Antibody Fv variants against the cell division protein ZapA

The starting design is an antibody Fv that sits against a helix and the adjoining lysine-rich loop of ZapA from Colwelliaceae. All structures and outcomes here come from computation, and none has been measured.

Target sequence: MSQHTVTINVANKRLKVACPAGNESALLQAASEINKRLEQDAKKKFSTKTVEQSLVMMSLNLAHDLIQARNEQEQERERMQSKIELLQATIEQAVNRTKSA

Starting design: VH: EVQLVQSGAEVKKPGASVKVSCKASGYTFTDDHMHWVRQAPGQGLEWIGGIDPEDLQIVYRRKFQGRVTMTADTSTSTVYMELSSLRSEDTAVYYCARLRFRVGMDVWGQGTLVTVSS VL: DVQVTQSPSSLSASVGDRVTITCRSSQSLVKENGHNKLSWYLHKPGKAPQLLIYEASNRASGVPDRFSGSGSGTDFTLTISSLQPEDFATYYCMQDKGRISTFGQGTKVEIK

Predicted structure:
């Protein structure tokens, strides 16, 4: 059992969240990033956007960024696999030439 | 030094319009809102409206809706307030003031006297 | 619109007196972040208004320690602990919770 409750403030709400040991810093970082983005929206005094609307738009942007990051990760994985396959073929050719001798 | 410098005093007849300028210096013009407040003789301070120079959103007090127009020129760091269909009760000193997020109106212009008389 | 009402409308005081001015709002001025959107200003004839207190209790830069603000929600107080000759002026509270800002009617502090 390496889980405990951490109290965080997000969107001016006090939340108790179960947190695996060692993850407290990451959780606080996430809360801080959310609050920072809400603060920037709050600076727009003449906006009629509610906190709920800000959170909805933030969620959409984060989901889009996640999809983009996943796509980039998959493209990088494919590039690395192609480079590994090319190196394997090159090494096999070098080994075969040495054996022919 | 942060400064707001307003245009000079004006004398107008009823029914005319007046346009007061407010030139800002010493800070990033688009970081803070600009508000207009007036004081008629013997009266208290009266908020007229405000403009956000970053996105050009504007809010007017309902009493002035339809008679006031606020604009901002980011190239000259200047805000303008135009009040039309002037009446004698519009005689007042008009102030621009910078509204800073979570602080309030911390810097004010020197004021512009507008006199409306027949 | 949120209205703010000051009390008293005027008062007479001597140098060294403690002065208390109140401001009452028709609605709570607490934002979701816990901050009270109430500020206090000093205004003398022929001069621009001067910010004294913001968010109910924070002294603005350069404002002497004798000025303090307190209160939350709908009831707010400006206190001048020891009145000085330069403090004879008209004082205004202002709310800026929403998109519309509203000044109180003012409190004139005069020499007795």
């Amino acid at each position: 059992m390496s889980q405990h409750t951490v109290t965080i403030n997000v969107a001016n709400k006090r939340l108790k969240v179960a947190c695996p040991a060692g993850n407290e810093s990451a959780l606080l970082q996430a809360a801080s990033e959310i609050n920072k983005r809400l603060e920037q929206d709050a600076k727009k005094k003449f906006s009629t956007k509610t906190v709920e609307q800000s959170l909805v738009m933030m969620s959409l942007n984060l989901a889009h960024d996640l999809i983009q990051a996943r796509n980039e990760q998959e493209q990088e994985r494919e590039r690395m696999q192609s480079k590994i396959e090319l190196l394997q073929a090159t090494i096999e050719q070098a080994v075969n030439r040495t054996k022919s001798a | 030094e942060v400064q707001l410098v307003q245009s000079g005093a004006e004398v107008k007849k009823p029914g005319a319009s007046v346009k007061v300028s407010c030139k800002a210096s010493g800070y990033t013009f688009t970081d803070d809102h600009m508000h207009w407040v007036r004081q008629a003789p013997g009266q208290g301070l009266e908020w007229i409206g405000g403009i956000d120079p970053e996105d050009l959103q504007i809010v007017y007090r309902r009493k002035f809706q339809g008679r006031v127009t606020m604009t901002a020129d980011t190239s000259t760091s200047t805000v303008y307030m135009e009040l039309s269909s002037l009446r004698s009760e519009d005689t007042a000193v008009y102030y621009c003031a910078r509204l800073r997020f979570r602080v309030g109106m911390d810097v004010w212009g020197q004021g512009t006297l507008v006199t409306v008389s027949s | 619109d949120v209205q703010v009402t000051q009390s008293p409308s005027s008062l007479s005081a001597s140098v060294g007196d403690r002065v208390t001015i109140t401001c009452r709002s028709s609605q709570s001025l607490v934002k979701e972040n816990g901050h009270n959107k109430l500020s206090w200003y000093l205004h003398k004839p022929g001069k621009a208004p001067q910010l004294l207190i913001y968010e109910a209790s924070n002294r603005a830069s350069g404002v002497p320690d004798r000025f303090s603000g307190s209160g939350s929600g709908t009831d707010f107080t400006l206190t001048i602990s020891s009145l000085q000759p330069e403090d004879f002026a008209t004082y205004y509270c202002m709310q800026d919770k929403g998109r519309i800002s509203t000044f109180g009617q003012g409190t004139k502090v005069e020499i007795k």

Numbering runs sequentially along each chain and follows no antibody scheme. Heavy Asp52, Glu54 and Asp55 form salt bridges with target Lys44. Heavy His33, His35, Gln57 and Val59 surround target Phe46, together with light Arg99. Target Lys45 rests against heavy His33 and Leu99 and hydrogen bonds to the backbone of light Asp96 and Gly98. Heavy Phe101 and Arg102 meet the helix. Each trial makes one swap in the template, meaning the best design so far.

Trial 1 is heavy p.Arg102His, replacing an arginine that forms a salt bridge with target Glu39. The variant shows reduced predicted binding and is dropped. The histidine cannot be placed reliably, but being shorter and mostly uncharged, it probably fails to maintain the ion pair.

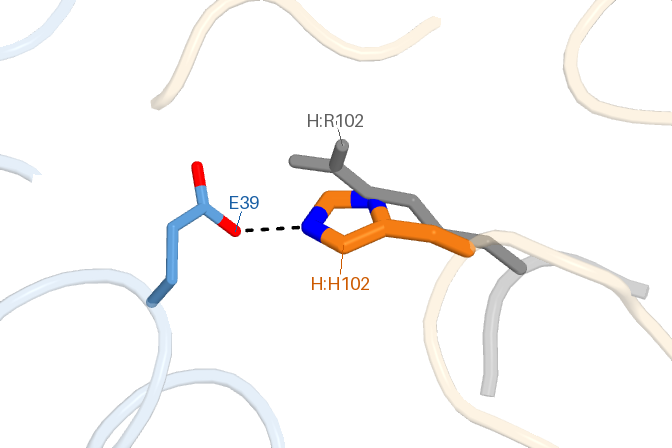
Heavy p.Arg102His is shown beside target Glu39, with the old side chain gray, the new one orange and the target blue. Dashes in these pictures mark polar contacts in a single prediction; the text counts only contacts that most of the models share.

Trial 2, heavy p.Phe101Ile, changes a ring that lies against target Glu39, Ala42 and Lys43. The swap seems to diminish computed affinity, so phenylalanine stays. No dependable geometry emerges for isoleucine. A smaller, branched side chain may cover this face of the helix less well than a flat ring.

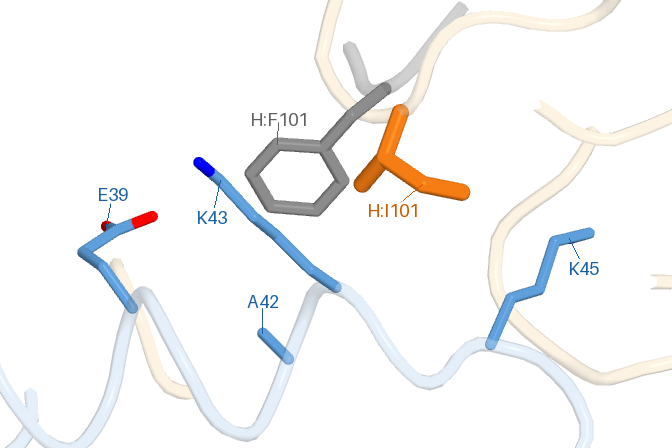
Heavy p.Phe101Ile is shown with target Glu39, Ala42, Lys43 and Lys45.

Trial 3 is light p.Asn33Pro in CDR-L1, where asparagine only grazes target Asn12. Grafting it onto the template leaves the modelled grip about the same, and it is not kept. Proline rests against that same target residue, apparently adding too little contact to matter.

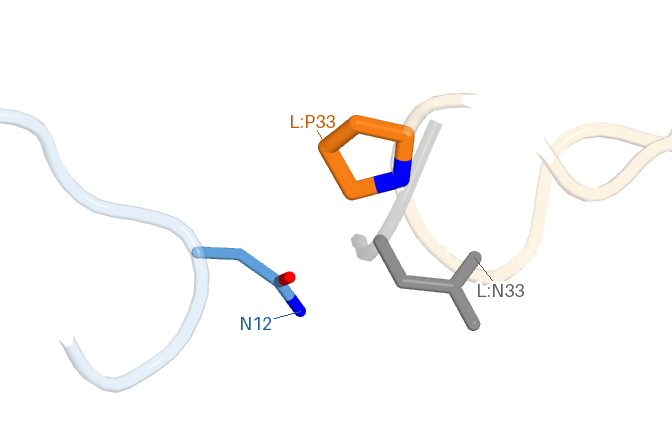
Light p.Asn33Pro appears next to target Asn12.

Trial 4, heavy p.His33Phe, alters a CDR-H1 residue touching target Lys45 and Phe46. Against the template, it is predicted to make a poorer binder and is set aside. The resulting pose is uncertain, so it is only a guess that the larger ring fits badly against the target loop.

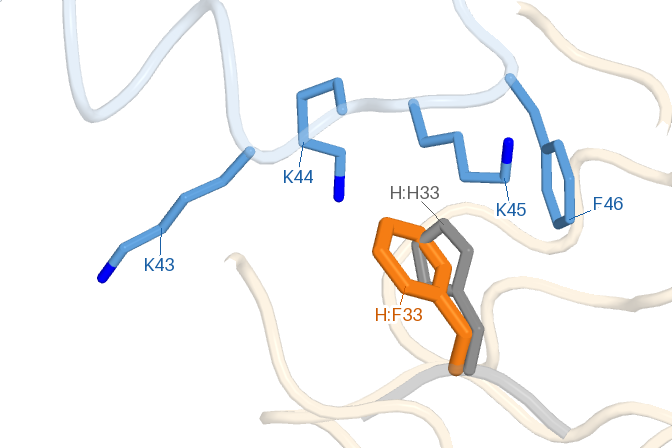
Heavy p.His33Phe is drawn with target Lys43, Lys44, Lys45 and Phe46.

Trial 5 is heavy p.Leu99Phe, at a CDR-H3 leucine that leans on target Lys45. Should the binder carry it, its affinity is expected to hold roughly steady, so the template stands. Phenylalanine meets the same lysine, suggesting that either side chain can support its hydrocarbon stem.

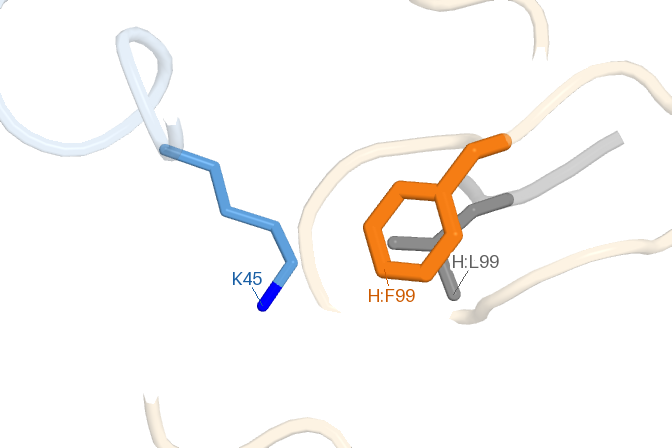
Heavy p.Leu99Phe is shown beside target Lys45.

Trial 6, light p.Asn33Leu, returns to the asparagine that brushes target Asn12. This variant shows improved predicted binding and becomes the template. Leucine settles against target Ala11, Leu38 and Val51, a nonpolar patch formed by the helix and nearby loops. Its neighbours engage too: light Glu32 contacts target Val51 and hydrogen bonds to its backbone, while light His35 hydrogen bonds to target Glu39. Covering the patch probably anchors this stretch of CDR-L1, whereas proline at this position meets only target Asn12.

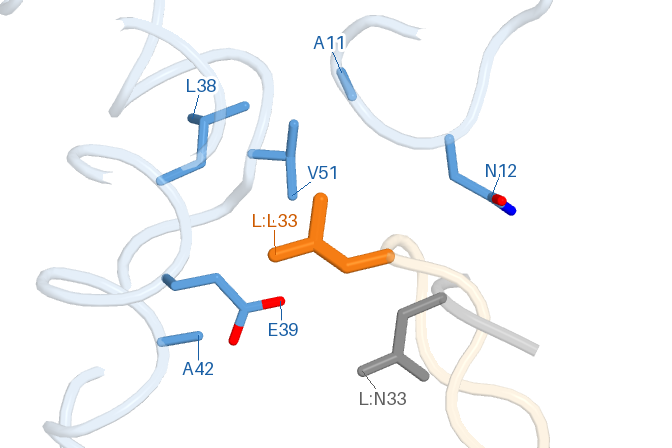
Light p.Asn33Leu appears with target Ala11, Asn12, Leu38, Glu39, Ala42 and Val51.

Trial 7 is heavy p.Leu99His, again replacing the leucine against target Lys45. It seems to leave predicted affinity intact and is not carried forward. Histidine keeps the contact, and the target lysine also gains packing from heavy His35 and a salt bridge with light Asp96. These additions bring no clear benefit, perhaps because burying polar groups costs about as much as it returns.

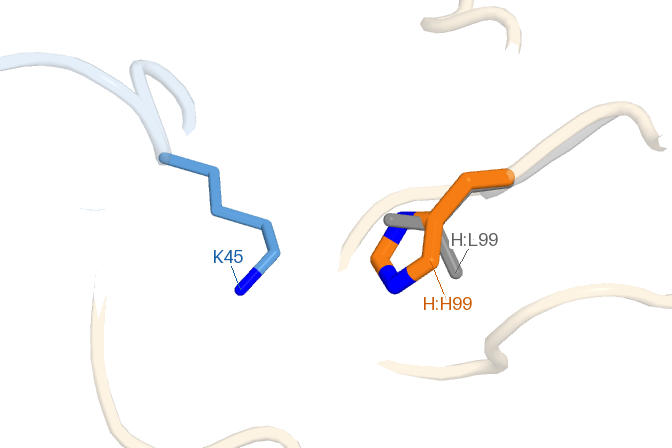
Heavy p.Leu99His is drawn next to target Lys45.

Trial 8, heavy p.His33Ile, revisits the histidine lying on target Lys45 and Phe46. Putting it into the template leaves the computed grip essentially unchanged, and histidine stays. Isoleucine touches both residues, so a ring appears unnecessary. Size may matter more than polarity here, although phenylalanine was tried on an earlier template and the comparison is imperfect.

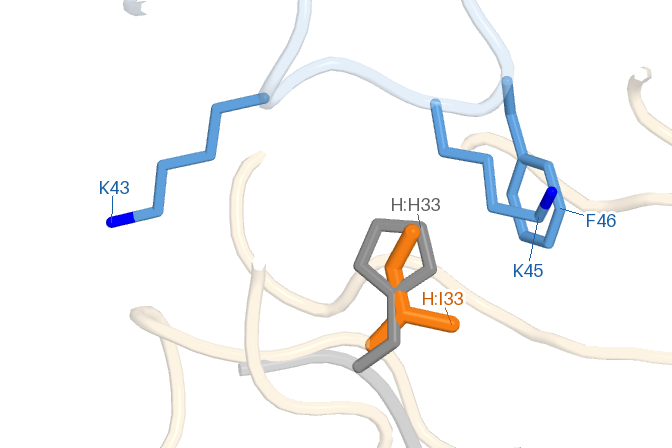
Heavy p.His33Ile is shown with target Lys43, Lys45 and Phe46.

Trial 9 is heavy p.Asp55Phe, at a CDR-H2 aspartate paired with target Lys44. Relative to the template, it is predicted to give a far poorer binder and is discarded. The phenylalanine has no trustworthy placement. Removing a charge from the acidic cluster and inserting a bulky nonpolar ring could both contribute, and this swap cannot separate the two.

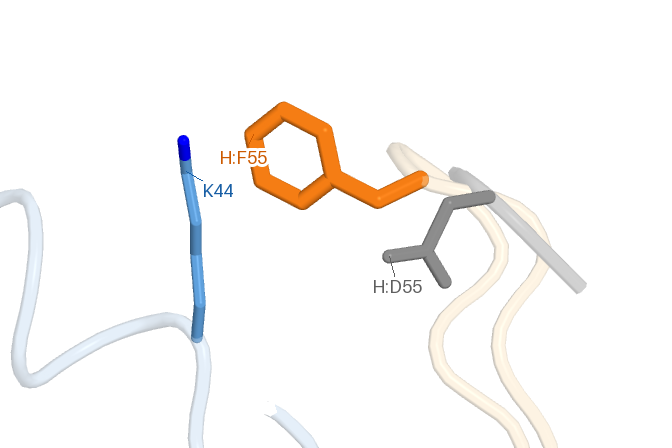
Heavy p.Asp55Phe appears beside target Lys44.

Trial 10, light p.His35Tyr, changes the histidine that hydrogen bonds to target Glu39. With this swap, modelled affinity holds about steady, and the template is retained. Tyrosine also bonds to that glutamate, so either donor seems adequate.

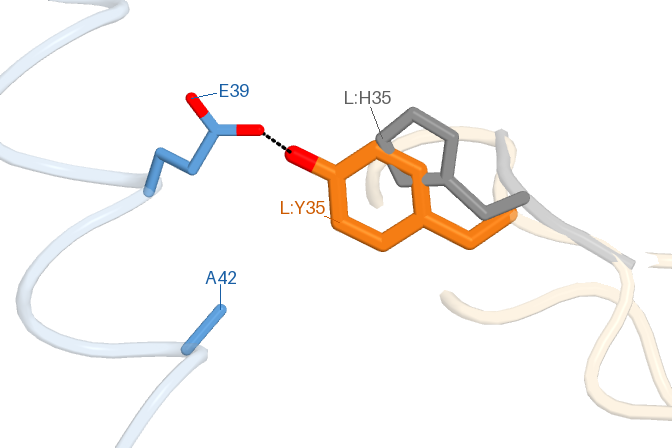
Light p.His35Tyr is drawn with target Glu39 and Ala42.

Trial 11 is heavy p.Phe101Tyr, where the template's ring now rests on target Ala42 and Lys43. The variant shows stronger computed binding and takes over as the template. Tyrosine keeps those contacts and both packs against and hydrogen bonds to target Glu39, which also gains packing from light His35. The likely advantage is that tyrosine preserves the flat ring that isoleucine lacks while offering a hydroxyl to the carboxylate.

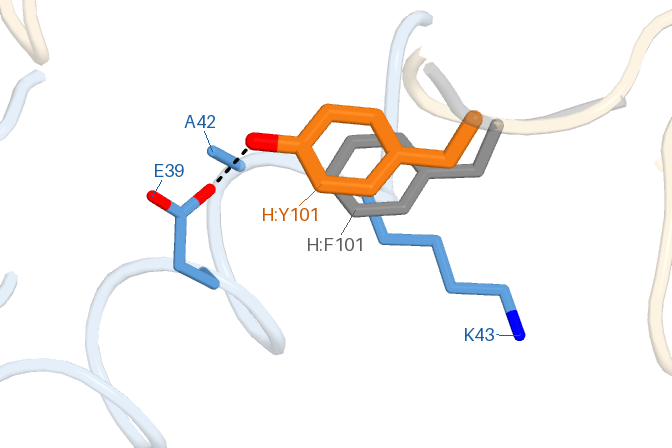
Heavy p.Phe101Tyr is shown with target Glu39, Ala42 and Lys43.

Trial 12, light p.Arg99Leu, replaces a CDR-L3 arginine that lies against target Phe46 and hydrogen bonds to its backbone. The swap seems to leave modelled affinity much as it is, so arginine remains. Leucine keeps the packing without the hydrogen bond, which suggests that nonpolar contact does much of the work here.

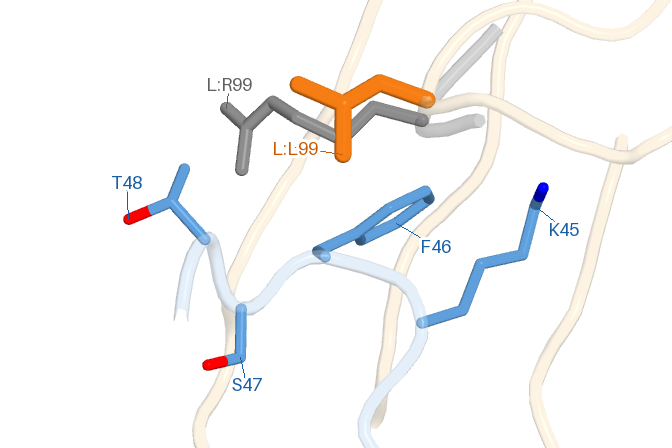
Light p.Arg99Leu appears with target Lys45, Phe46, Ser47 and Thr48.

Trial 13 is light p.Leu33Ser, at the leucine now touching target Ala11, Leu38, Glu39 and Val51. Grafting it onto the template loosens the predicted grip, and leucine is kept. Serine merely skims target Asn12, as asparagine does. Light Arg99 picks up target Thr48, but light Glu32 loses its hydrogen bond to target Val51, heavy Arg102 its salt bridge with target Glu39, and heavy Asp31 a backbone hydrogen bond to target Lys43. Losses across both chains support the idea that leucine steadies the wider interface.

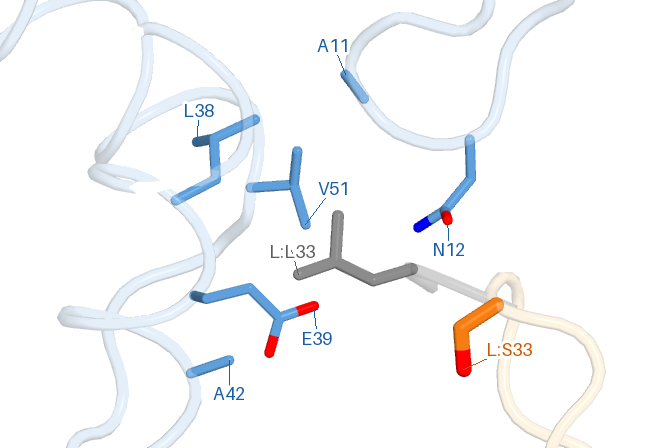
Light p.Leu33Ser is drawn with target Ala11, Asn12, Leu38, Glu39, Ala42 and Val51.

Trial 14, light p.Lys31Ser, changes a CDR-L1 lysine with no consistent target contact. Against the template, it is predicted to make a better binder and is adopted. Serine makes only glancing contact with target Asn12, which does not explain the gain. Removing a long, positive side chain near a lysine-rich site might help, but that is speculation.

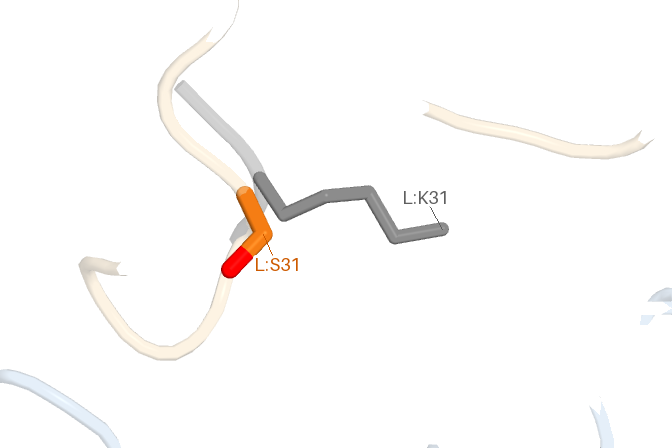
Light p.Lys31Ser is shown with no target residue near enough to draw.

Trial 15 is light p.Gly98Asn, at a glycine whose backbone hydrogen bonds to target Lys45. Should the binder carry it, its affinity is expected to stay about level, so glycine remains. Asparagine makes the same bond, presumably because a main-chain interaction can survive a change of side chain.

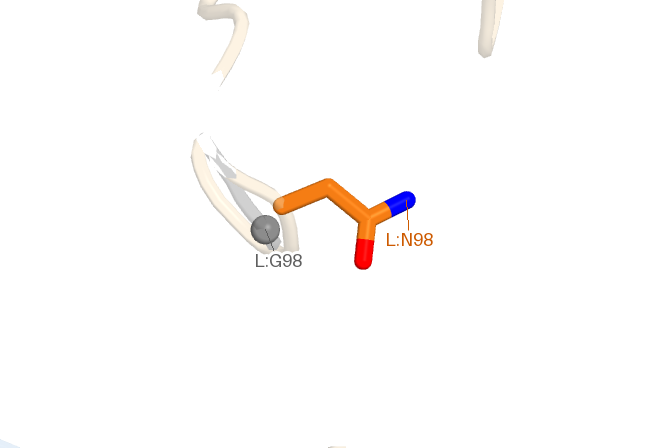
Light p.Gly98Asn appears without target residues, none being close enough to draw.

The best design overall carries light p.Asn33Leu + heavy p.Phe101Tyr + light p.Lys31Ser. It is predicted to bind far better than the start, with moderate confidence in the modelled interface.

Final design: VH: EVQLVQSGAEVKKPGASVKVSCKASGYTFTDDHMHWVRQAPGQGLEWIGGIDPEDLQIVYRRKFQGRVTMTADTSTSTVYMELSSLRSEDTAVYYCARLRYRVGMDVWGQGTLVTVSS VL: DVQVTQSPSSLSASVGDRVTITCRSSQSLVSELGHNKLSWYLHKPGKAPQLLIYEASNRASGVPDRFSGSGSGTDFTLTISSLQPEDFATYYCMQDKGRISTFGQGTKVEIK

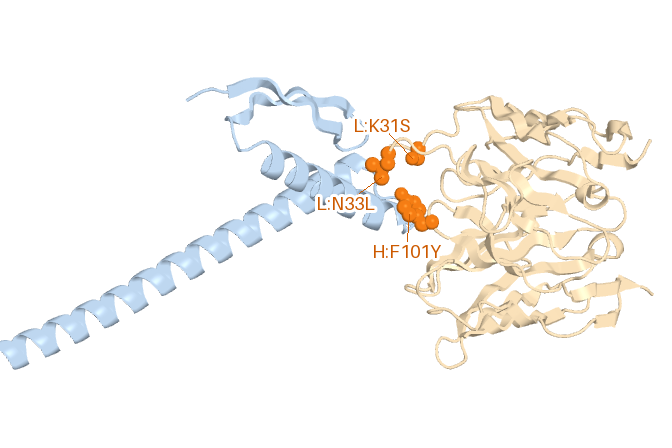
The final complex is shown with the target pale blue, the binder pale orange and the side chains that differ from the start as orange spheres.

For this target, the predictions favor leucine at light 33 to cover target Ala11, Leu38 and Val51, with serine preferred over lysine at light 31. Around target Glu39, they favor tyrosine at heavy 101, arginine at heavy 102 and a hydrogen bond donor at light 35. The target loop is held by acids at heavy 52, 54 and 55 facing its Lys44, and by packing around its Lys45 and Phe46, where heavy 99 and light 98 and 99 allow some variety. The swaps to avoid, by the same predictions, are a small polar residue at light 33, isoleucine at heavy 101, histidine at heavy 102, and phenylalanine at heavy 33 or, above all, heavy 55.